Target, an antirestriction protein from Pseudomonadaceae: MTQQQDTLVTVSSRRVPVRSRLNTLPRHFGRLMMVVEHAVMDAMGELSSAYEGGYWEFYELSNGGFYMAPTSPERLMLLSQGSGNEGELTADASGIVACLFALNRVWATYQTDDLANHYHWLLAFAREHAEWDTIAHIID

Starting design, an antibody Fv: VH: QVQLVQSGAEVKKPGASVKVSCKAFGYTFTNFSIHWVRQAPGQGLEWVGWINPKAGETNYAQKFQGRVTMTRDTSISTAYMELSRLRSDDTAVYYCARYRYYKTGLAIWGQGTMVTVSS VL: DIQMTQSPSSVSASVGDRVTIACRASESVLKYLNWYQQRPGKAPQLLIYAASKLQSGVPSRFSGSGSGTDFTLTINSLQPEDFATYYCQQYLYYPFTFGGGTKLEIK

This is the structural model for those sequences.
């Protein structure tokens, strides 16, 4: 049951350098790039009433996924309005949660395979994240 | 208090260039993009483009591609817009504004810089 | 580019009136539409974001509605300070585009 080592795949992230940012969202989302970006910002604002905006870093995932995360504040308290589940996360993990909510919401409107793939690619990365227990609780 | 203060009015001849400055106060300059919007006399608003001050990436409306250059100097919290090969129809007030992705919009505007292009 | 069409181009109204301004996008911009007010000689000021959400400090007599292609700004019980030009702006697709404006004049 647990002996299949040659199928184990670790998902890594790489920060997108600033010179590559303009091409990153179009590459992942095409015409929906601004829809996704705005949905992420909307999701963050709904998850954290204290969030005031700022600069976000972009990340490429080794499985083809993408996420973005704020650079400040260092930690945020997130609350899912739907479930009432809450937890404190780093800025990085908060971005992962906001992106998962956003991708699910955009998929509910457009229902493309590409959006579904991005959700699952990010979820696979999130399951390996050090803060997974809190991430899983908030997205549950 | 958050504010954007722009350089003074300019009068230029056709074919010249103009560079407008926009100095930011009261916030971390590199955290928000600066958008440029112009308004010809008696006309509506027209988006020119934006600069992200952190590393200087830009996005220009196609109409201005090749004639506009946006830069910044993070040491003095100042953004710049330069428009070259000026024509009489470039006569406008040029505004800088701070853009915010969350609670989205251009909520903080500079006072505007009148650029007049005439023979 | 997304074309933003405002109507009417001007409105004459009295203090206390209810005024409605329409904005139509050439294709869906979902809820990603802002409304701005511009008084003569001044920079624009943000009134409404995300089609219907009031910017901080904006009086509750202003409201926005709509999604997709059709949007409305409503001013209930006009005040003297509301006589200005109003612009819609989509922010879903580059280039960001503004409507042509609606000038609101005192009757």
């Amino acid at each position: 049951m647990t002996q299949q080592q040659d199928t184990l795949v670790t998902v890594s992230s790489r920060r997108v350098p600033v010179r590559s940012r303009l091409n990153t969202l179009p590459r992942h989302f095409g015409r929906l790039m601004m829809v996704v970006e705005h949905a992420v910002m909307d999701a963050m604002g709904e998850l954290s009433s204290a969030y005031e905006g700022g600069y976000w870093e972009f990340y490429e995932l080794s499985n083809g996924g993408f996420y973005m995360a704020p650079t400040s504040p260092e930690r945020l308290m997130l609350l899912s309005q739907g479930s009432g589940n809450e937890g404190e996360l780093t800025a990085d993990a908060s971005g992962i949660v906001a992106c998962l909510f956003a991708l699910n919401r955009v998929w509910a409107t457009y229902q493309t395979d590409d959006l579904a793939n991005h959700y699952h690619w990010l979820l696979a990365f999130a399951r390996e994240h050090a803060e997974w227990d809190t991430i899983a609780h908030i997205i549950d | 208090q958050v504010q954007l203060v722009q350089s003074g009015a300019e009068v230029k001849k056709p074919g010249a260039s103009v560079k407008v400055s926009c100095k930011a106060f009261g916030y971390t300059f590199t955290n928000f993009s600066i958008h440029w919007v112009r308004q010809a006399p008696g006309q509506g608003l027209e988006w020119v483009g934006w600069i992200n001050p952190k590393a200087g990436e830009t996005n220009y409306a196609q109409k201005f591609q090749g004639r506009v250059t946006m830069t910044r100097d993070t040491s003095i919290s100042t953004a710049y817009m330069e428009l070259s090969r000026l024509r009489s129809d470039d006569t406008a007030v040029y505004y800088c504004a701070r853009y915010r992705y969350y609670k989205t919009g251009l909520a903080i505007w500079g006072q505007g810089t009148m650029v007049t292009v005439s023979s | 580019d997304i074309q933003m069409t405002q109507s009417p181009s001007s409105v004459s109204a009295s203090v206390g009136d209810r005024v409605t301004i329409a904005c139509r996008a050439s294709e869906s911009v979902l809820k990603y539409l802002n409304w701005y007010q511009q008084r003569p000689g001044k920079a624009p000021q943000l009134l409404i974001y995300a089609a219907s959400k009031l910017q901080s400090g904006v009086p509750s007599r202003f409201s926005g509605s709509g999604s997709g292609t059709d949007f409305t700004l409503t001013i209930n019980s006009l005040q003297p300070e509301d006589f200005a030009t109003y612009y819609c702006q989509q922010y879903l697709y580059y280039p960001f585009t503004f409507g042509g404006g609606t000038k609101l004049e005192i009757k």

The site combined a helical surface, including target Met34, Val35, Glu37, His38, Met41, Asp42 and Gly45, with a loop running from Tyr51 to Tyr55. Target Val18, Arg21 and Leu22 formed a further helical patch. At the start, the light chain lay against Met34, Val35 and His38, heavy CDR-H3 spanned helix and loop, and CDR-H1 and CDR-H2 met the loop, with CDR-H2 also reaching the Arg21 patch.

Binder residues are labelled heavy or light and numbered sequentially along each chain, without an antibody numbering scheme. Every statement about binding traces back to a prediction of the interface, with structures and outcomes alike computed rather than measured.

## Variant 1: light Tyr91

Changing light tyrosine 91 to arginine gave a variant that outperformed the starting design in silico by a wide margin. Both residues at this CDR-L3 position rested against target His38 and hydrogen-bonded to it through their backbone. Next door, light Leu92 traded target Met34 for His38. These small shifts did not explain so large a gain. A positive charge may have suited a helix carrying Glu37 and Asp42, although no salt bridge appeared. The substitution was carried forward.

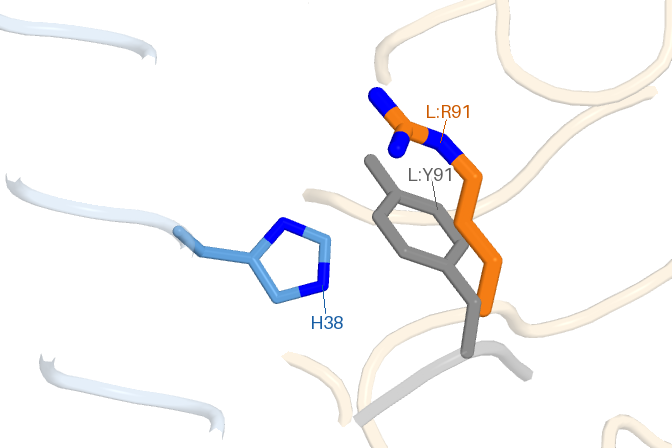
Light tyrosine 91 to arginine beside target His38, with the old side chain in gray, the new one in orange and the target in blue. Here and below, any dashes link polar atoms that lie close in one sampled model; only those that persist from model to model count as bonds in the text.

## Variant 2: heavy Lys54

With heavy lysine 54 to tyrosine, the variant outperformed the best design so far in silico. This CDR-H2 position lay against target Tyr55 before and after. The partner being the same, a likely reading was that an aromatic ring matched its surface better than a flexible, charged chain did. Heavy Tyr54 was kept.

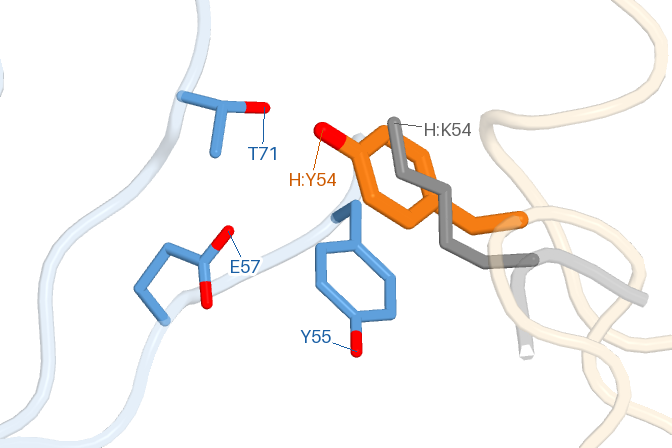
Heavy lysine 54 to tyrosine, with target Tyr55, Glu57 and Thr71.

## Variant 3: heavy Tyr102

The variant carrying heavy tyrosine 102 to tryptophan outperformed the best design so far in silico. In that design the CDR-H3 tyrosine had touched only target Gly45, whereas tryptophan covered Met41, Gly45, Tyr51, Glu52 and Gly53. The larger ring system probably filled the space between helix and loop more completely.

Nearby, heavy Asn31 gained contact with target Gly53, and heavy Phe32 with target Glu52. Heavy Trp50 left target Leu22, and heavy Arg100 lost a hydrogen bond to the backbone of target Glu52. The tryptophan was retained.

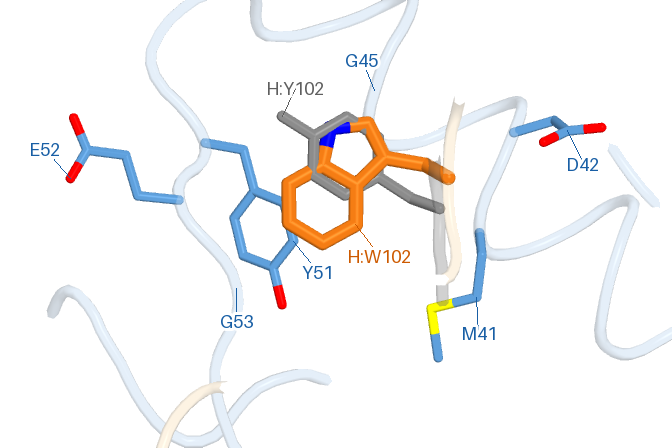
Heavy tyrosine 102 to tryptophan among target Met41, Asp42, Gly45, Tyr51, Glu52 and Gly53.

## Variant 4: light Tyr93

Light tyrosine 93 to tryptophan left the design about level in silico with the best so far. The CDR-L3 tyrosine had leaned on target Met34, and tryptophan reached Val35 as well. Extra hydrophobic contact here brought no evident benefit, so tyrosine stayed.

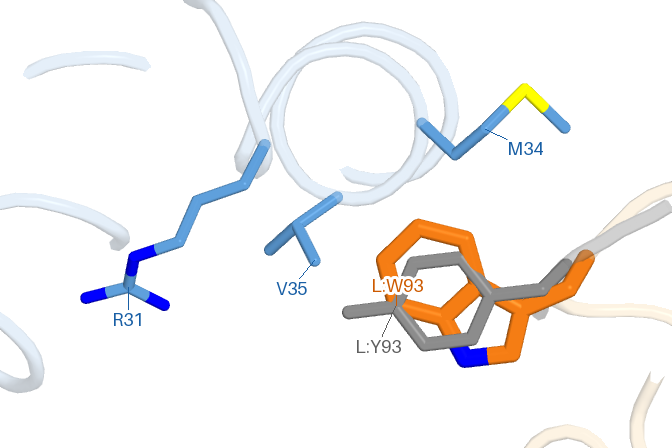
Light tyrosine 93 to tryptophan near target Arg31, Met34 and Val35.

## Variant 5: heavy Asn52

In silico, heavy asparagine 52 to leucine roughly matched the best design so far. Asparagine had sat against target Tyr55, while leucine only grazed Tyr55 and Arg21. Heavy Glu57 also lost its contact with Tyr55. A hydrophobic side chain that fitted so loosely seemed to offer nothing at this CDR-H2 position, and it was not adopted.

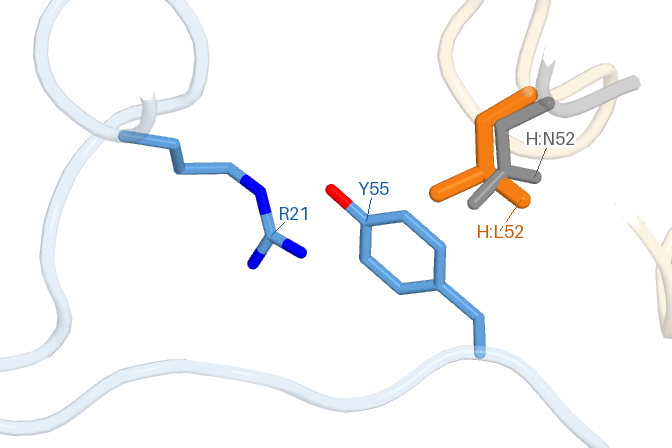
Heavy asparagine 52 to leucine, with target Arg21 and Tyr55.

## Variant 6: heavy Tyr54

After the substitution of heavy tyrosine 54 to methionine, the variant underperformed the best design so far in silico. Methionine still met target Tyr55, but heavy Glu57 no longer did. Heavy Trp50 regained target Leu22 and light Glu27 formed a salt bridge with target Arg31, yet these did not make up the difference. Since both lysine and methionine trailed tyrosine, the position appeared to favor a ring over a flexible chain, charged or not. Tyrosine remained.

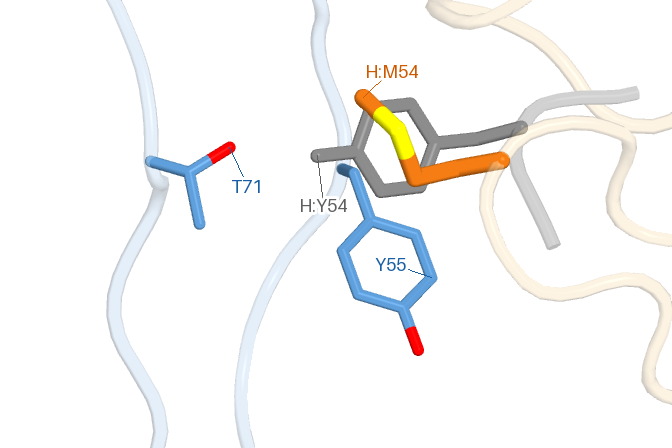
Heavy tyrosine 54 to methionine beside target Tyr55 and Thr71.

## Variant 7: heavy Trp102

Cutting heavy tryptophan 102 to alanine made the variant underperform the best design so far in silico. Alanine kept target Met41 and Tyr51 but lost Gly45, Glu52 and Gly53. Although heavy Arg100 picked up target Glu52, heavy Asn31 lost Gly53, and heavy Ala55 and Glu57 both lost target Tyr55. This supported the inference that bulk between helix and loop mattered, and tryptophan stayed in place.

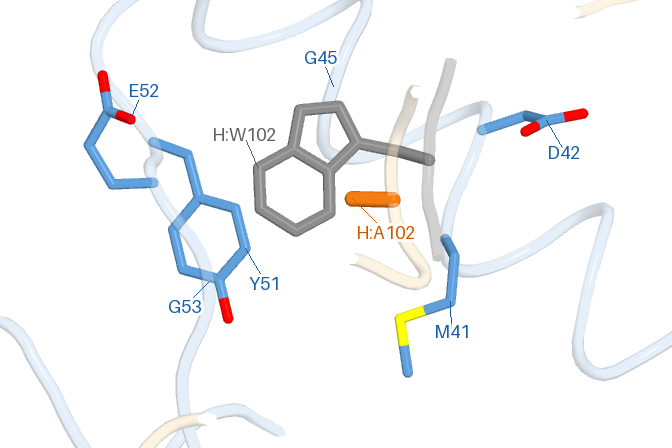
Heavy tryptophan 102 to alanine among target Met41, Asp42, Gly45, Tyr51, Glu52 and Gly53.

## Variant 8: light Tyr94

Light tyrosine 94 to histidine underperformed in silico against the best design so far. Either ring at this CDR-L3 position contacted target Met34, and the only contact lost was elsewhere, between heavy Phe32 and target Glu52. The smaller, more polar histidine may have been a poorer partner for the nonpolar methionine. The substitution was dropped.

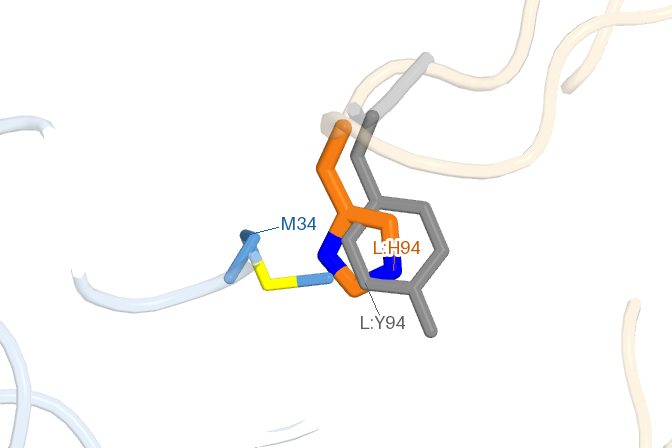
Light tyrosine 94 to histidine next to target Met34.

## Variant 9: heavy Asn52

Switching heavy asparagine 52 to glutamate produced a variant that outperformed the best design so far in silico. Glutamate lay against target Tyr55 as asparagine had, while heavy Glu57 lost both its hydrogen bond and its packing with that tyrosine. The contacts left the gain unexplained. Because leucine had made little difference, negative charge in the neighborhood of target Arg21 was one possible cause, though the new residue formed no salt bridge. Heavy Glu52 was carried forward.

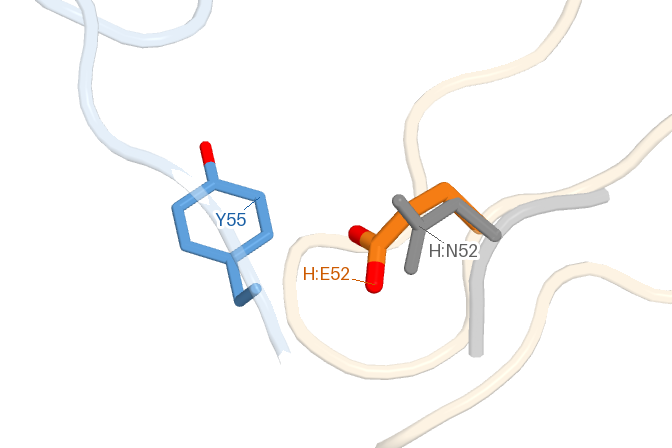
Heavy asparagine 52 to glutamate beside target Tyr55.

## Variant 10: heavy Asn31

With heavy asparagine 31 to glutamate, the variant severely underperformed the best design so far in silico. The CDR-H1 asparagine had nestled against target Gly53 and Gly54, hydrogen-bonded to the backbone of target Glu52, and shared a backbone-to-backbone hydrogen bond with Gly54. Glutamate kept only the packing against Gly54. Heavy Trp102 also lost target Gly45 and light Tyr93 lost target Met34, while heavy Glu57 gained target Leu22.

Unlike an amide, a carboxylate cannot donate a hydrogen bond to a backbone carbonyl, and its charge may also have been unwelcome near target Glu52. Asparagine was retained.

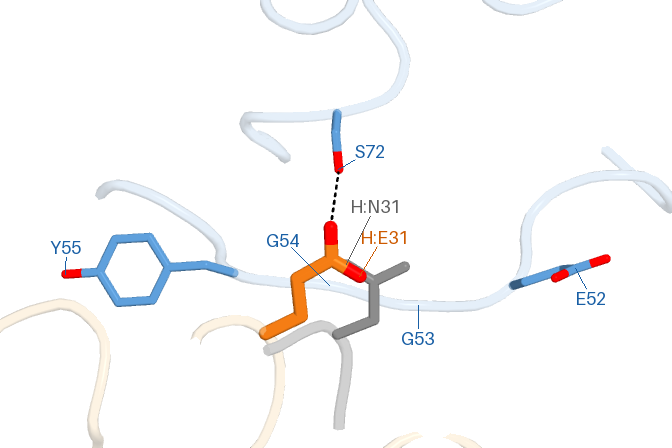
Heavy asparagine 31 to glutamate, with target Glu52, Gly53, Gly54, Tyr55 and Ser72.

## Variant 11: heavy Glu57

Heavy glutamate 57 to isoleucine performed about on par with the best design so far in silico. This CDR-H2 position gave up its salt bridge to target Arg21 but stayed in contact with it and added Val18 and Leu22. Heavy Phe32 also gained target Gly53. New hydrophobic packing plausibly offset the lost charge pair. The design kept glutamate.

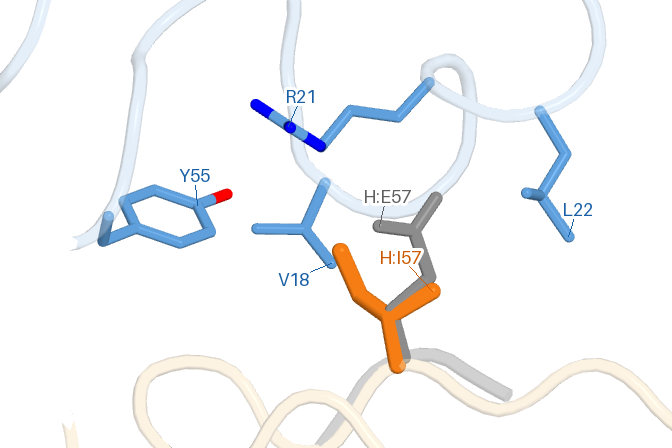
Heavy glutamate 57 to isoleucine near target Val18, Arg21, Leu22 and Tyr55.

## Variant 12: light Tyr32

In silico, the variant with light tyrosine 32 to tryptophan underperformed the best design so far by a large margin. Both CDR-L1 residues touched target His38 and Asp42, but only tyrosine hydrogen-bonded to Asp42. Heavy Asn31 also lost its bond to the backbone of target Glu52, and light Tyr93 lost target Met34. The tyrosine hydroxyl was probably important, and the bulkier ring may have disturbed the wider fit. Tryptophan was not carried forward.

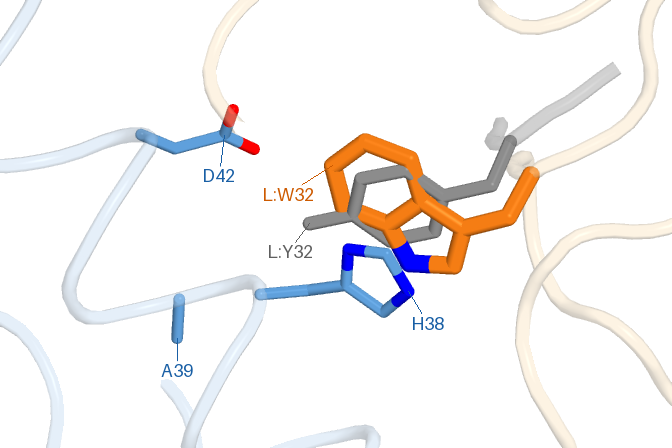
Light tyrosine 32 to tryptophan, with target His38, Ala39 and Asp42.

## Variant 13: heavy Asn31

Shortening heavy asparagine 31 to serine yielded a variant that underperformed the best design so far in silico. Serine preserved the contact with target Gly53 and the backbone-to-backbone bond with Gly54. It lost the packing against Gly54 and the hydrogen bond to the backbone of target Glu52, perhaps for lack of reach. This partial loss fitted a milder setback than glutamate had caused. Asparagine again stayed.

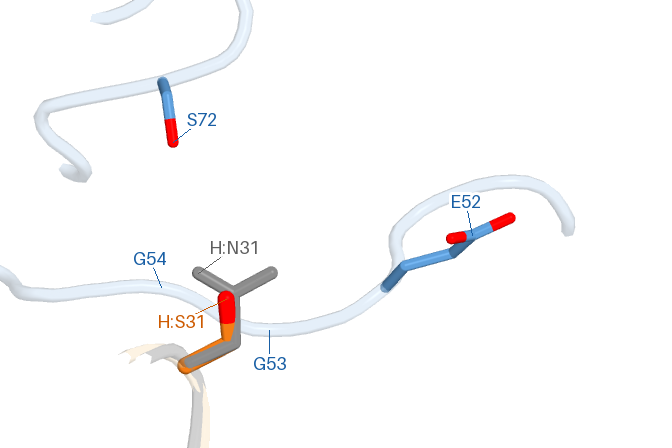
Heavy asparagine 31 to serine beside target Glu52, Gly53, Gly54 and Ser72.

## Variant 14: heavy Thr58

Heavy threonine 58 to valine was essentially even with the best design so far in silico. Neither residue at this CDR-H2 position made lasting contact with the target, which was consistent with the outcome. Light Leu92 regained target Met34 without apparent benefit, and threonine was kept.

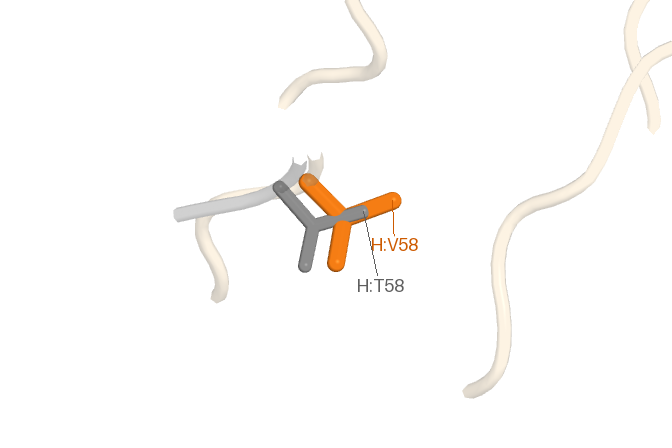
Heavy threonine 58 to valine, with no target residue near enough to be drawn.

## The best design overall

Variant 9 was the best design overall: VH: QVQLVQSGAEVKKPGASVKVSCKAFGYTFTNFSIHWVRQAPGQGLEWVGWIEPYAGETNYAQKFQGRVTMTRDTSISTAYMELSRLRSDDTAVYYCARYRYWKTGLAIWGQGTMVTVSS VL: DIQMTQSPSSVSASVGDRVTIACRASESVLKYLNWYQQRPGKAPQLLIYAASKLQSGVPSRFSGSGSGTDFTLTINSLQPEDFATYYCQQRLYYPFTFGGGTKLEIK

It combined light tyrosine 91 to arginine, heavy lysine 54 to tyrosine, heavy tyrosine 102 to tryptophan and heavy asparagine 52 to glutamate. It far outperformed the starting design in silico, and its interface was predicted with confidence.

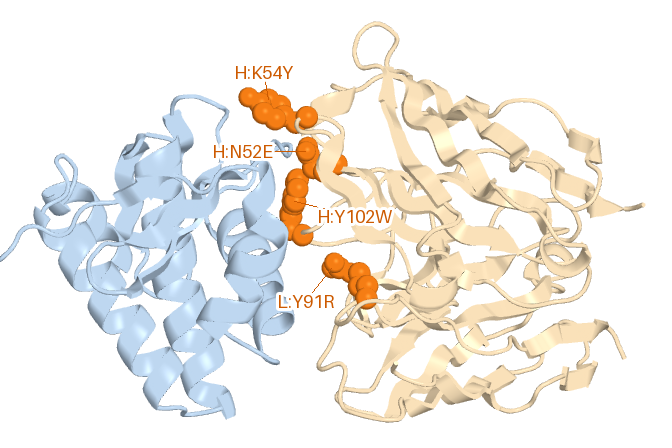
The whole final complex, with the target in pale blue, the binder in pale orange and the side chains that differ from the start as orange spheres.

## What the predictions favored

Along the target loop, the predictions favored tryptophan at heavy 102 to span Met41, Gly45 and Tyr51 to Gly53, and tyrosine at heavy 54 against Tyr55. They also favored asparagine at heavy 31, hydrogen-bonded to the loop's backbone. On the helical surface they preferred tyrosine at light 32, bonded to target Asp42, and tyrosine over histidine at light 94, against target Met34. Arginine at light 91 and glutamate at heavy 52 both improved predicted binding, for reasons the contacts left open. Heavy Tyr101 contacted target Glu37, His38 and Met41 but was never varied.

The choices to avoid, by these predictions, were glutamate at heavy 31 and tryptophan at light 32 above all, followed by serine at heavy 31, flexible chains at heavy 54, alanine at heavy 102 and histidine at light 94. More hydrophobic residues at light 93 and heavy 52, 57 and 58 made little difference. Modelled binding gained from aromatic bulk at particular spots by the loop, and it fell when the hydrogen bonds to target Asp42 or from heavy Asn31 to the loop were lost.